A nanobody on a helix and loop of an ANTAR domain protein

The surface covered by this binder is a stretch of helix running into a loop, with part of a second helix beside it. It is mixed in character: several acidic side chains lie around a tryptophan and a few smaller hydrophobic residues. The target is an ANTAR domain-containing protein from Mycobacteroides, and the binder is a nanobody, a single antibody domain that reaches its target mainly through three loops, CDR1, CDR2 and CDR3. The structures and the binding outcomes below all come from computer models, so experiments might show something different.

Target sequence: MATPAEHLLAMKVLAARPVRDADDALILLQHLNIRTTDAVWEIVGRYFTDTVISDRSRLFVDDILGRAIRV

Starting nanobody sequence: QVQLQESGGGLVQPGGSLRLSCAASGSISSLNSVGWYRQPPGKQREWVATIFRYNLKAYADSVKGRFAISRDNAKNTVYLQMNDLKPEDTAVYYCNARLGSRESWGQGTQVTVSS

Structure prediction before any mutation:
Amino acid sequence: MATPAEHLLAMKVLAARPVRDADDALILLQHLNIRTTDAVWEIVGRYFTDTVISDRSRLFVDDILGRAIRV
Amino acid sequence: QVQLQESGGGLVQPGGSLRLSCAASGSISSLNSVGWYRQPPGKQREWVATIFRYNLKAYADSVKGRFAISRDNAKNTVYLQMNDLKPEDTAVYYCNARLGSRESWGQGTQVTVSS
């Protein structure tokens, strides 16, 4: 289910909790076959428009994508 | 490939403000992102701010609270409002646009913050 999975990914990325959200976000990235930061931000923006992305969320995404792509 | 033209640079005193413009030759609404980078004298180019689709925005720590990125899709222009300028903000400012694997750069506009 692409829409529910995308929405959940967006919420996890904005929350960016290192333990609680990291494993969930990694699974969602792999399920959705997302391979770039641009694709993540498009999904986040679709559900949470006009938002300033925190440093925590940026670093979270870089870390999780690095793990998803290499696995 | 979109062509980018920066404008709005100049000489300003510390504490002053400038607004940079990045005019695109095509629609900016279809781009993944438009960002601002700067190259201080004798230093490597560094990221400043990016605006993504759906108006998501991100800022470098050094400019948070002082700079604001925005866009006007009707004018195909992205702006960087720079407030409370400091000598450390002196640099050539570049606009960057990304779509997929494609990347475009403008020619740059000089910002000099000095008394």

Residues are numbered sequentially along each chain, not by an antibody scheme. In the starting model, CDR2 carried most of the interface. The binder's Phe52 and Leu56 lay against the target's Trp41 and Ile53, Arg53 formed a salt bridge with Glu42, and Tyr54 covered Glu42, Gly45, Arg46 and Thr49. The backbones of Tyr54 and Lys57 hydrogen-bonded to the target's backbone, at Asp50 and at Thr51 and Ile53 respectively. Asn55 touched Asp50, and Tyr59 touched Val52. Asn32 in CDR1 and Arg98 in CDR3 both met Asp38, the latter through a salt bridge. In the framework, Trp47 rested on Arg58 and Lys64 paired with Asp55. Each trial altered the reference, meaning the best design so far, and an edit was carried forward only if its trial was predicted to improve binding.

Trial 1 combined Ala58Tyr in CDR2 with Arg98His in CDR3. Binding verdict for the pair in the binder: worsened by a wide margin, as predicted. The model gave no reliable placement for the variant, so its new contacts cannot be read. In the reference, Ala58 only brushed the target's Ile53 and Arg58, while Arg98 held its salt bridge to Asp38. Histidine is a weaker positive charge than arginine, which may have cost that pairing. The reference stayed as it was.

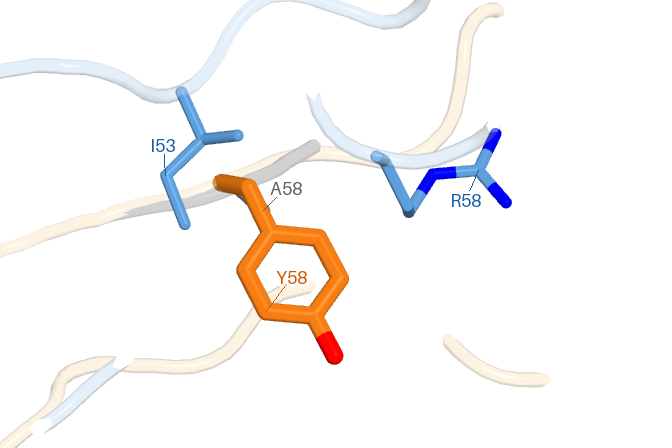
Close-up of Ala58Tyr in the binder with the target's Ile53 and Arg58, the old side chain in gray, the new one in orange and the target's residues in blue. Dashes in these pictures mark polar contacts in a single prediction; the text follows the consensus of the predictions, so the two can differ.

Trial 2 combined Phe52Thr and Tyr59Phe, both in CDR2. The target bound by this variant was predicted to associate with it far less readily than with the reference, and no dependable pose emerged. Phe52 had rested on Trp41 and Ile53, and Tyr59 on Val52. Threonine is small and not aromatic, so it probably covers Trp41 poorly. The part played by Tyr59Phe, which removes only a hydroxyl, cannot be separated out. Neither edit was kept.

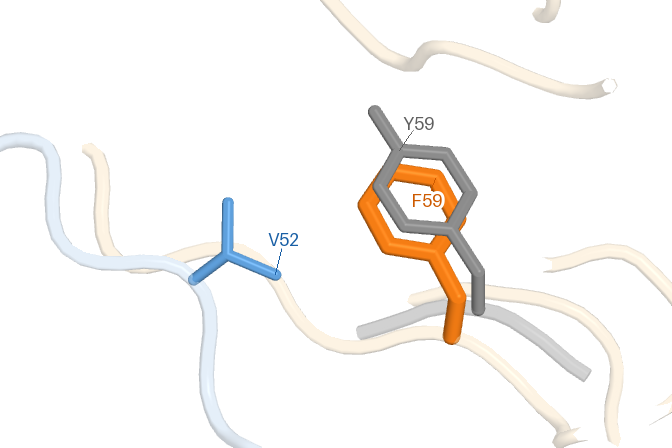
Close-up of Tyr59Phe in the binder with the target's Val52.

Trial 3 joined Asn32Gln in CDR1 to Phe52Ala and Tyr59Phe in CDR2. As for these three together, the binder ended up binding far worse by prediction. The reference had Asn32 against Asp38, Phe52 against Trp41 and Ile53, and Tyr59 against Val52; the variant had no trustworthy pose to compare. Alanine leaves very little side chain to cover Trp41, a likely part of the loss. The reference was unchanged.

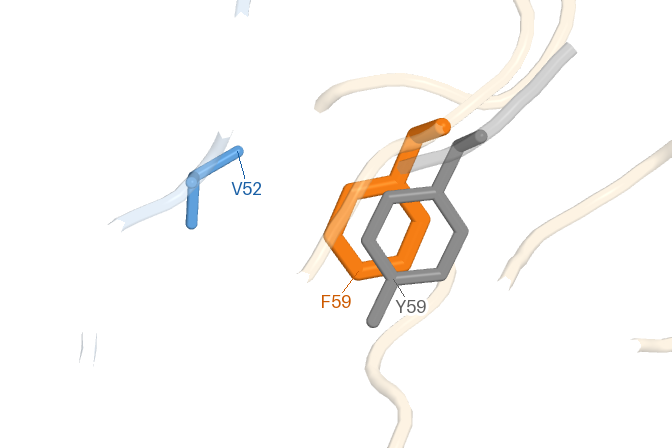
Close-up of Tyr59Phe, one of the three edits, with the target's Val52.

Trial 4 brought Asn32His, Phe52Asn and Lys57Val. Binding verdict for the three in the binder: much worsened, according to the model, which could not place the variant with confidence. Asn32 had touched Asp38, and Phe52 had covered Trp41 and Ile53. Asparagine is polar and small, probably a poor substitute for phenylalanine there. Lys57 had met Thr51 and Ile53 through backbone hydrogen bonds, so its side-chain change has no obvious reading from the contacts. The trial was set aside.

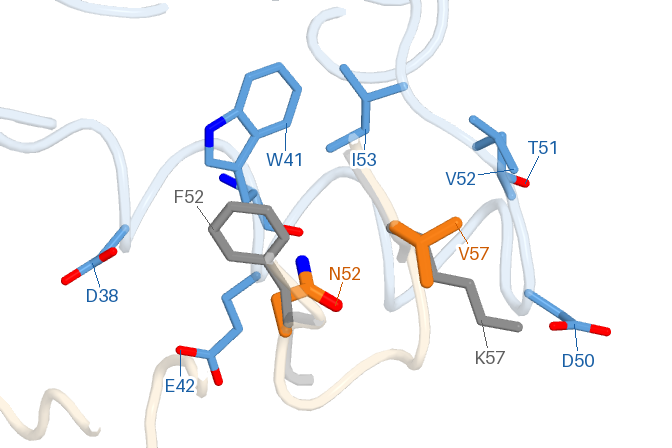
Close-up of Phe52Asn and Lys57Val, laid onto the earlier design's pose, with the target's Asp38, Trp41, Glu42, Asp50, Thr51, Val52 and Ile53.

Trial 5 paired two neighbors in CDR2, Tyr54Pro and Asn55Val. The target was predicted to associate far less readily with this variant than with the reference. Tyr54 had lain across Glu42, Gly45, Arg46 and Thr49 while its backbone bonded to that of Asp50, and Asn55 had touched Asp50 as well. No firm pose replaced these contacts. Proline lacks the aromatic ring, and valine is nonpolar beside an acid; either could have hurt. The reference stood.

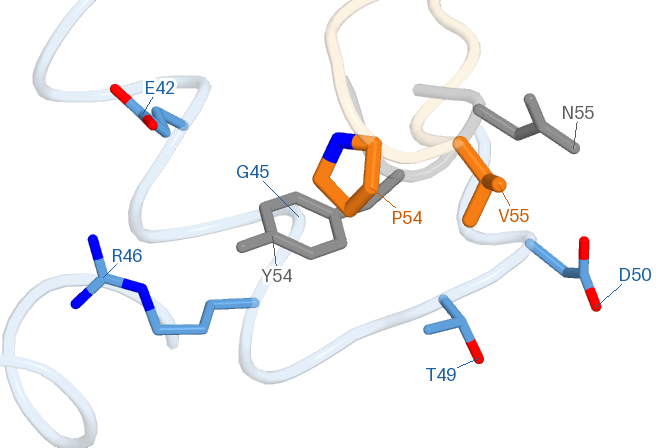
Close-up of Tyr54Pro and Asn55Val with the target's Glu42, Gly45, Arg46, Thr49 and Asp50.

Trial 6 placed one edit in each loop: Asn32Ala, Phe52Asp and Arg98Asn. As for this trio, the binder ended up binding far worse in the prediction, without a settled pose. Asn32 and Arg98 had both met Asp38, the second by salt bridge, and Phe52 had covered Trp41 and Ile53. Asn98 has no charge to pair with Asp38, and Asp52 adds a negative charge close to an already acidic surface. Both probably counted, though their shares are unknown. Nothing was carried forward.

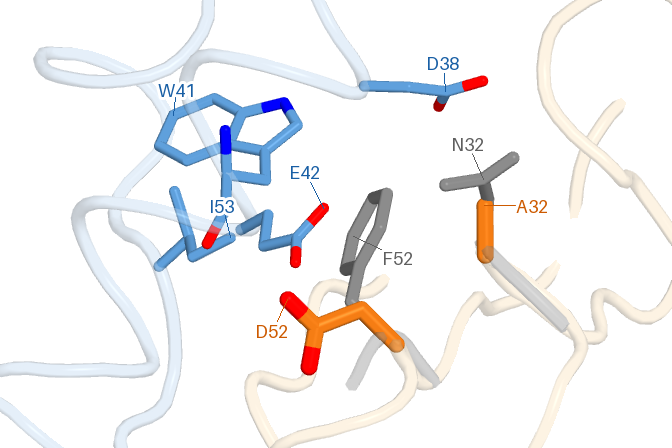
Close-up of Phe52Asp and Asn32Ala, laid onto the earlier design's pose, with the target's Asp38, Trp41, Glu42 and Ile53.

Trial 7 changed three CDR2 residues: Arg53Asp, Tyr54Ile and Tyr59Ile. Binding verdict for the set in the binder: heavily worsened, by prediction. Arg53 had formed a salt bridge with Glu42, Tyr54 had spread over Glu42, Gly45, Arg46 and Thr49, and Tyr59 had touched Val52. The model offered no reliable view of the replacements. Asp53 would set like charges against each other at Glu42, a plausible source of much of the loss. The reference remained in place.

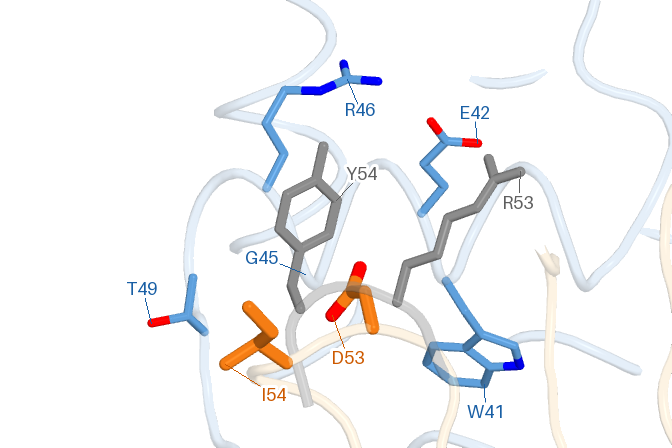
Close-up of Tyr54Ile and Arg53Asp, laid onto the earlier design's pose, with the target's Trp41, Glu42, Gly45, Arg46 and Thr49.

Trial 8 combined Arg53His and Lys57Trp in CDR2 with Gly100His in CDR3. This variant was predicted to associate with the target far less readily than the reference did. Arg53 had held Glu42, Lys57 had bonded to Thr51 and Ile53 through its backbone, and Gly100 had come only marginally near Asp38. With the variant's pose unresolved, the likeliest reason is size: tryptophan and histidine are bulky, especially where glycine had been. The edits were dropped.

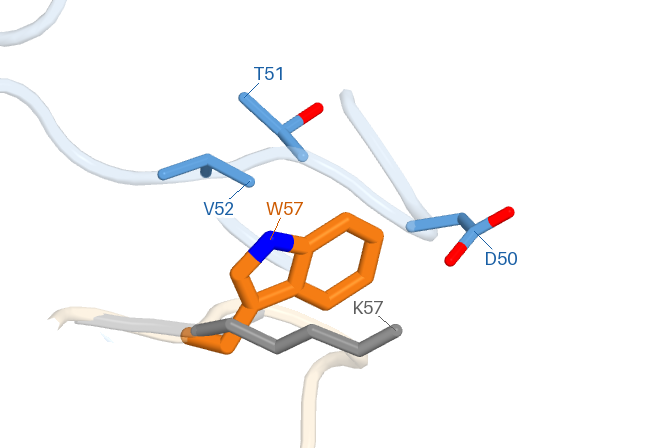
Close-up of Lys57Trp, laid onto the earlier design's pose, with the target's Asp50, Thr51 and Val52.

Trial 9 took Phe52Asp and Tyr59Asp in CDR2 along with Gly100Tyr in CDR3. As for these edits, the binder ended up binding far worse, the model predicted, and no pose could be trusted. Phe52 had rested on Trp41 and Ile53 and Tyr59 on Val52, all hydrophobic residues. Charged aspartates are probably poor partners for them. Gly100Tyr also added bulk near Asp38, and its effect was not isolated. The reference was retained.

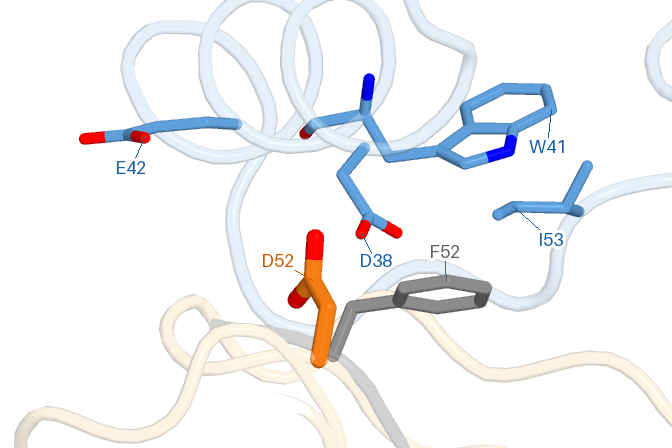
Close-up of Phe52Asp, laid onto the earlier design's pose, with the target's Asp38, Trp41, Glu42 and Ile53.

Trial 10 joined Arg53Lys and Leu56Val in CDR2. Binding verdict for the two in the binder: improved, by prediction. Lys53 kept both the contact and the salt bridge that Arg53 had made with Glu42, as its positive charge would allow. Leu56 had touched Trp41, Val44, Gly45, Thr51 and Ile53, whereas Val56 kept only Ile53. Fewer contacts do not explain a gain, and the two edits were not tested apart. Both became part of the reference.

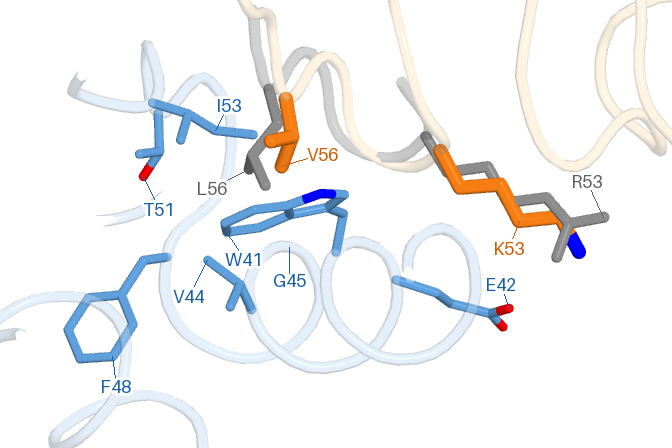
Close-up of Leu56Val and Arg53Lys with the target's Trp41, Glu42, Val44, Gly45, Phe48, Thr51 and Ile53.

Trial 11 altered three CDR2 positions: Val56Thr, Ala58Tyr and Tyr59Leu. The target was predicted to associate far less readily with this variant than with the new reference. There, Val56 and Ala58 both touched Ile53, and Tyr59 touched Val52. The variant's own contacts could not be resolved. Threonine is close to valine in size but more polar, and tyrosine is far larger than alanine, so crowding near Ile53 is a reasonable suspicion. All three edits were discarded.

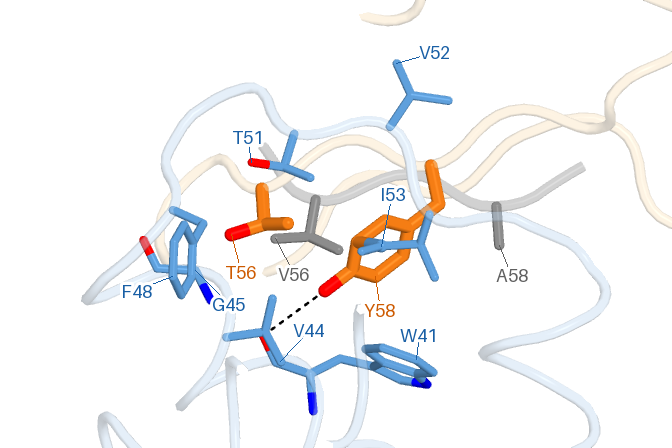
Close-up of Val56Thr and Ala58Tyr with the target's Trp41, Val44, Gly45, Phe48, Thr51, Val52 and Ile53.

Trial 12 combined Asn32Ser in CDR1 with Asn55Ile in CDR2. As for this pair, the binder ended up binding far worse by prediction. In the reference, Asn32 touched Asp38, and Asn55 both touched Asp50 and hydrogen-bonded to it. Isoleucine's side chain cannot form a hydrogen bond, which may account for part of the loss, but with no dependable pose and two edits at once the cause stays open. The reference did not change.

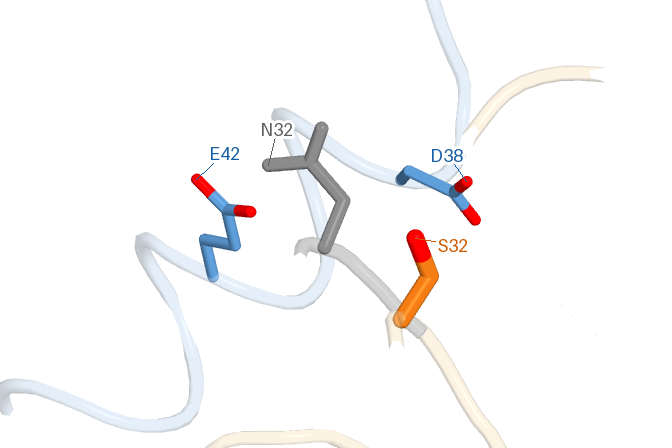
Close-up of Asn32Ser with the target's Asp38 and Glu42.

Trial 13 brought Phe52Tyr, Asn55Tyr and Arg98Phe. Binding verdict for the three in the binder: severely worsened, in the model's estimate. Phe52 had touched Asp38, Trp41 and Ile53, Asn55 had bonded to Asp50, and Arg98 had kept its salt bridge to Asp38. The new arrangement was too uncertain to read. Phenylalanine carries no charge, so the loss of that salt bridge is a likely contributor. The trial does not show which edit did the harm, and none was adopted.

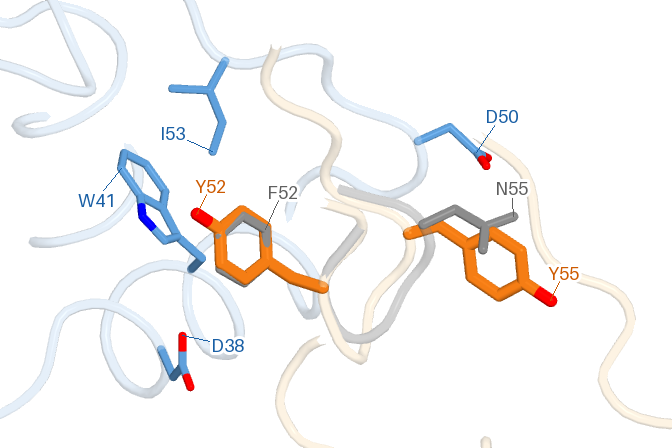
Close-up of Phe52Tyr and Asn55Tyr, laid onto the earlier design's pose, with the target's Asp38, Trp41, Asp50 and Ile53.

Trial 14 joined Asn32Ser in CDR1 to Phe52Tyr and Tyr54His in CDR2. The target bound by this variant was predicted to associate with it more readily than with the reference. Ser32 still touched Asp38, and Tyr52 kept Asp38, Trp41 and Ile53. His54 gave up Thr49 but held Glu42, Gly45, Arg46 and the backbone bond to Asp50, and added a hydrogen bond to Glu42. Nearby, Ser33 gained a hydrogen bond to Asp38, while Lys53 lost its salt bridge with Glu42. The new polar bonds to acidic residues may outweigh that loss. All three edits were carried forward together.

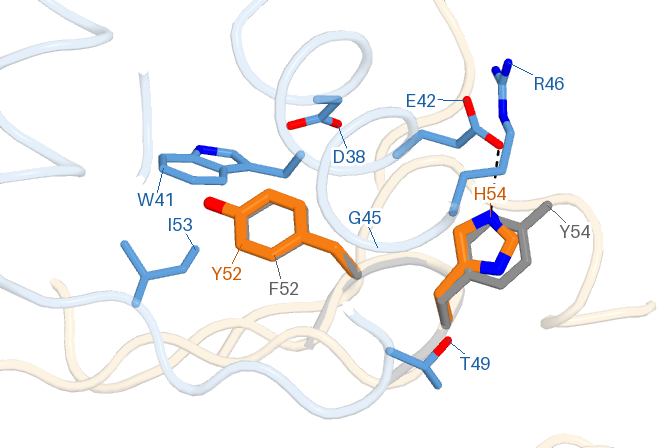
Close-up of Tyr54His and Phe52Tyr with the target's Asp38, Trp41, Glu42, Gly45, Arg46, Thr49 and Ile53.

Trial 15 combined Ile28Val in CDR1 with Leu99Arg and Arg102Asp in CDR3. As for these edits, the binder ended up binding better, by prediction. None of the three positions had a steady contact with the target before or after. Elsewhere, Ser32 gained a hydrogen bond to Asp38 and Val56 came to rest on Trp41. An indirect effect is possible, but the contacts do not show how it would arise. The three edits entered the reference.

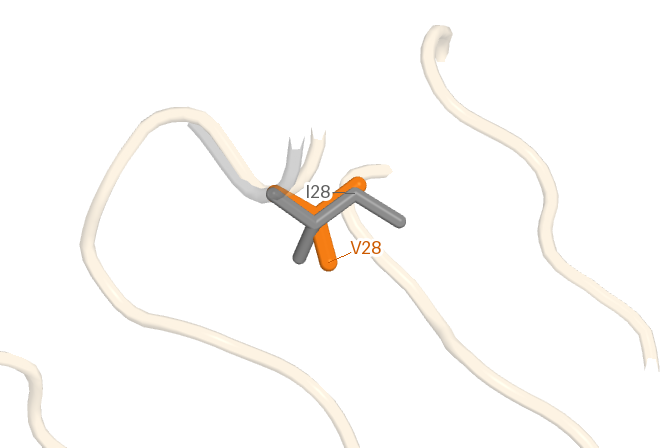
Close-up of Ile28Val, with no target residue close enough to be drawn.

Trial 16 paired Tyr52Val and Asn55Ser in CDR2. Binding verdict for the two in the binder: worsened by a large margin, as predicted. Tyr52 had touched Asp38, Trp41 and Ile53, and Asn55 had bonded to Asp50. Valine is hydrophobic but has no aromatic ring, which suggests that greasiness alone does not suffice beside Trp41. Serine could still form a hydrogen bond, so its share is less clear, and no solid pose was available to settle it. The reference was left alone.

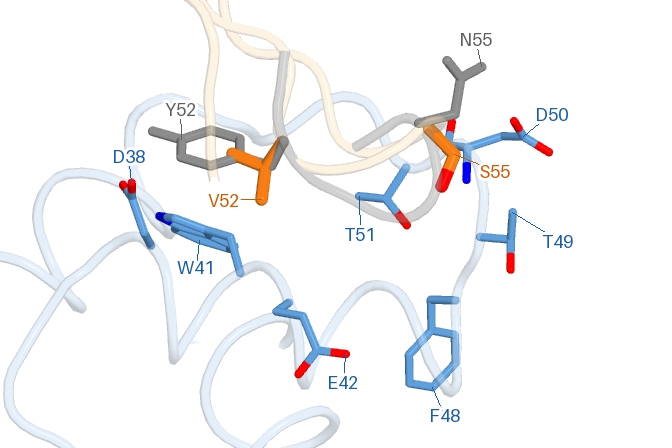
Close-up of Tyr52Val and Asn55Ser, laid onto the earlier design's pose, with the target's Asp38, Trp41, Glu42, Phe48, Thr49, Asp50 and Thr51.

Trial 17 combined Ser33Met in CDR1 with Val56Pro and Tyr59Arg in CDR2. This variant was predicted to associate with the target far less readily than the reference. Ser33 had hydrogen-bonded to Asp38, Val56 had touched Trp41 and Ile53, and Tyr59 had touched Val52. The model could not say where the new side chains would sit. Methionine is larger and far less polar than serine, an awkward match for Asp38, though the other two edits may have mattered as much. None was kept.

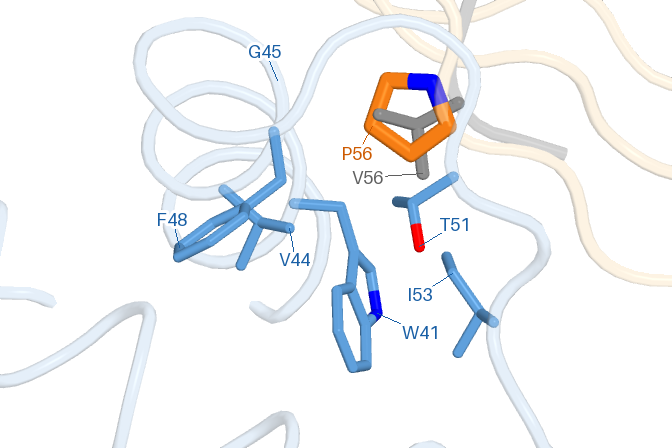
Close-up of Val56Pro with the target's Trp41, Val44, Gly45, Phe48, Thr51 and Ile53.

Trial 18 brought Ser33Lys, Lys53Asn and Lys57Trp. As for this set, the binder ended up binding far worse in the prediction, again without a usable pose. Ser33 had bonded to Asp38, Lys53 had touched Glu42, and Lys57 had used its backbone to bond to Thr51 and Ile53. Lys33 would bring a charge opposite to that of Asp38, so charge alone does not explain the result; the added bulk at positions 33 and 57 may. The reference kept its place.

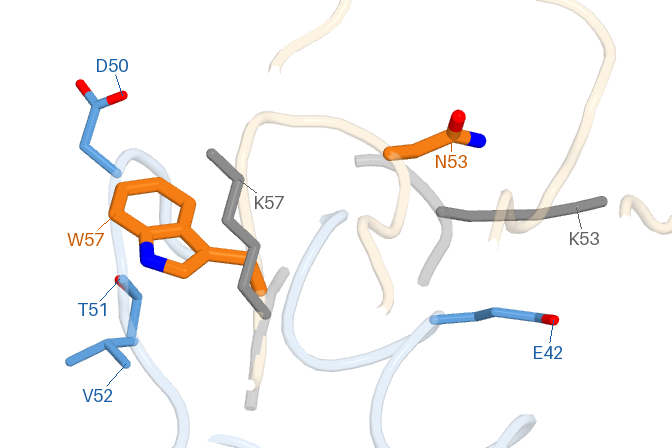
Close-up of Lys57Trp and Lys53Asn with the target's Glu42, Asp50, Thr51 and Val52.

The overall best was therefore the design from trial 15, predicted to bind far better than the starting nanobody. It carries the edits of trials 10, 14 and 15.

Final nanobody sequence: QVQLQESGGGLVQPGGSLRLSCAASGSVSSLSSVGWYRQPPGKQREWVATIYKHNVKAYADSVKGRFAISRDNAKNTVYLQMNDLKPEDTAVYYCNARRGSDESWGQGTQVTVSS

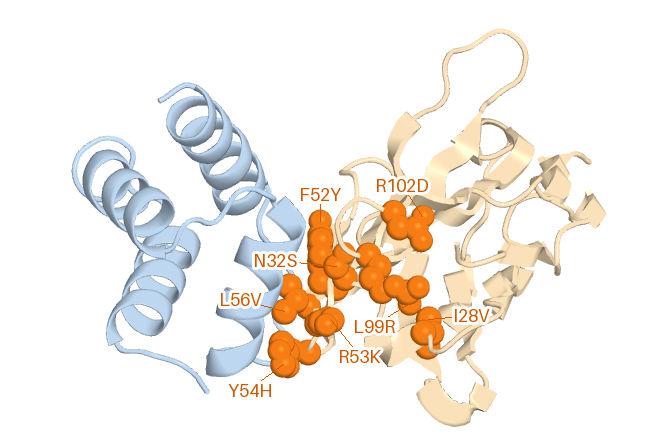
The whole final complex, with the target in pale blue, the binder in pale orange, and the side chains that differ from the start as orange spheres.

What this target wants from a binder, so far as the predictions favor anything, is a CDR2 that is aromatic in one place and polar in others. Position 52 gives the steadiest lesson: Phe and Tyr both served in reference designs beside Trp41 and Ile53, while every trial with Thr, Ala, Asn, Asp or Val there failed, always in company with other edits. Position 54 accepted Tyr or His over Glu42, Gly45 and Arg46, but not Pro or Ile in the combinations tried. At 53, Arg or Lys suits Glu42; Asp is best avoided, and His and Asn also appeared only in losing sets. Position 56 favored a small hydrophobic Val near Ile53 over Thr or Pro.

Asp38 is best met with small polar residues at 32 and 33 and a positive charge at 98, where His, Asn and Phe all came with losses. The predictions also favor keeping Asn55 by Asp50, Tyr59 by Val52, and Lys57, Ala58 and Gly100 as they are, since no trial that altered them improved. Because those edits always came in groups, this is a reason for caution rather than proof that each residue is essential. Finally, positions 28, 99 and 102, which lack steady contact with the target, tolerated change together, so residues outside the interface may still deserve attention.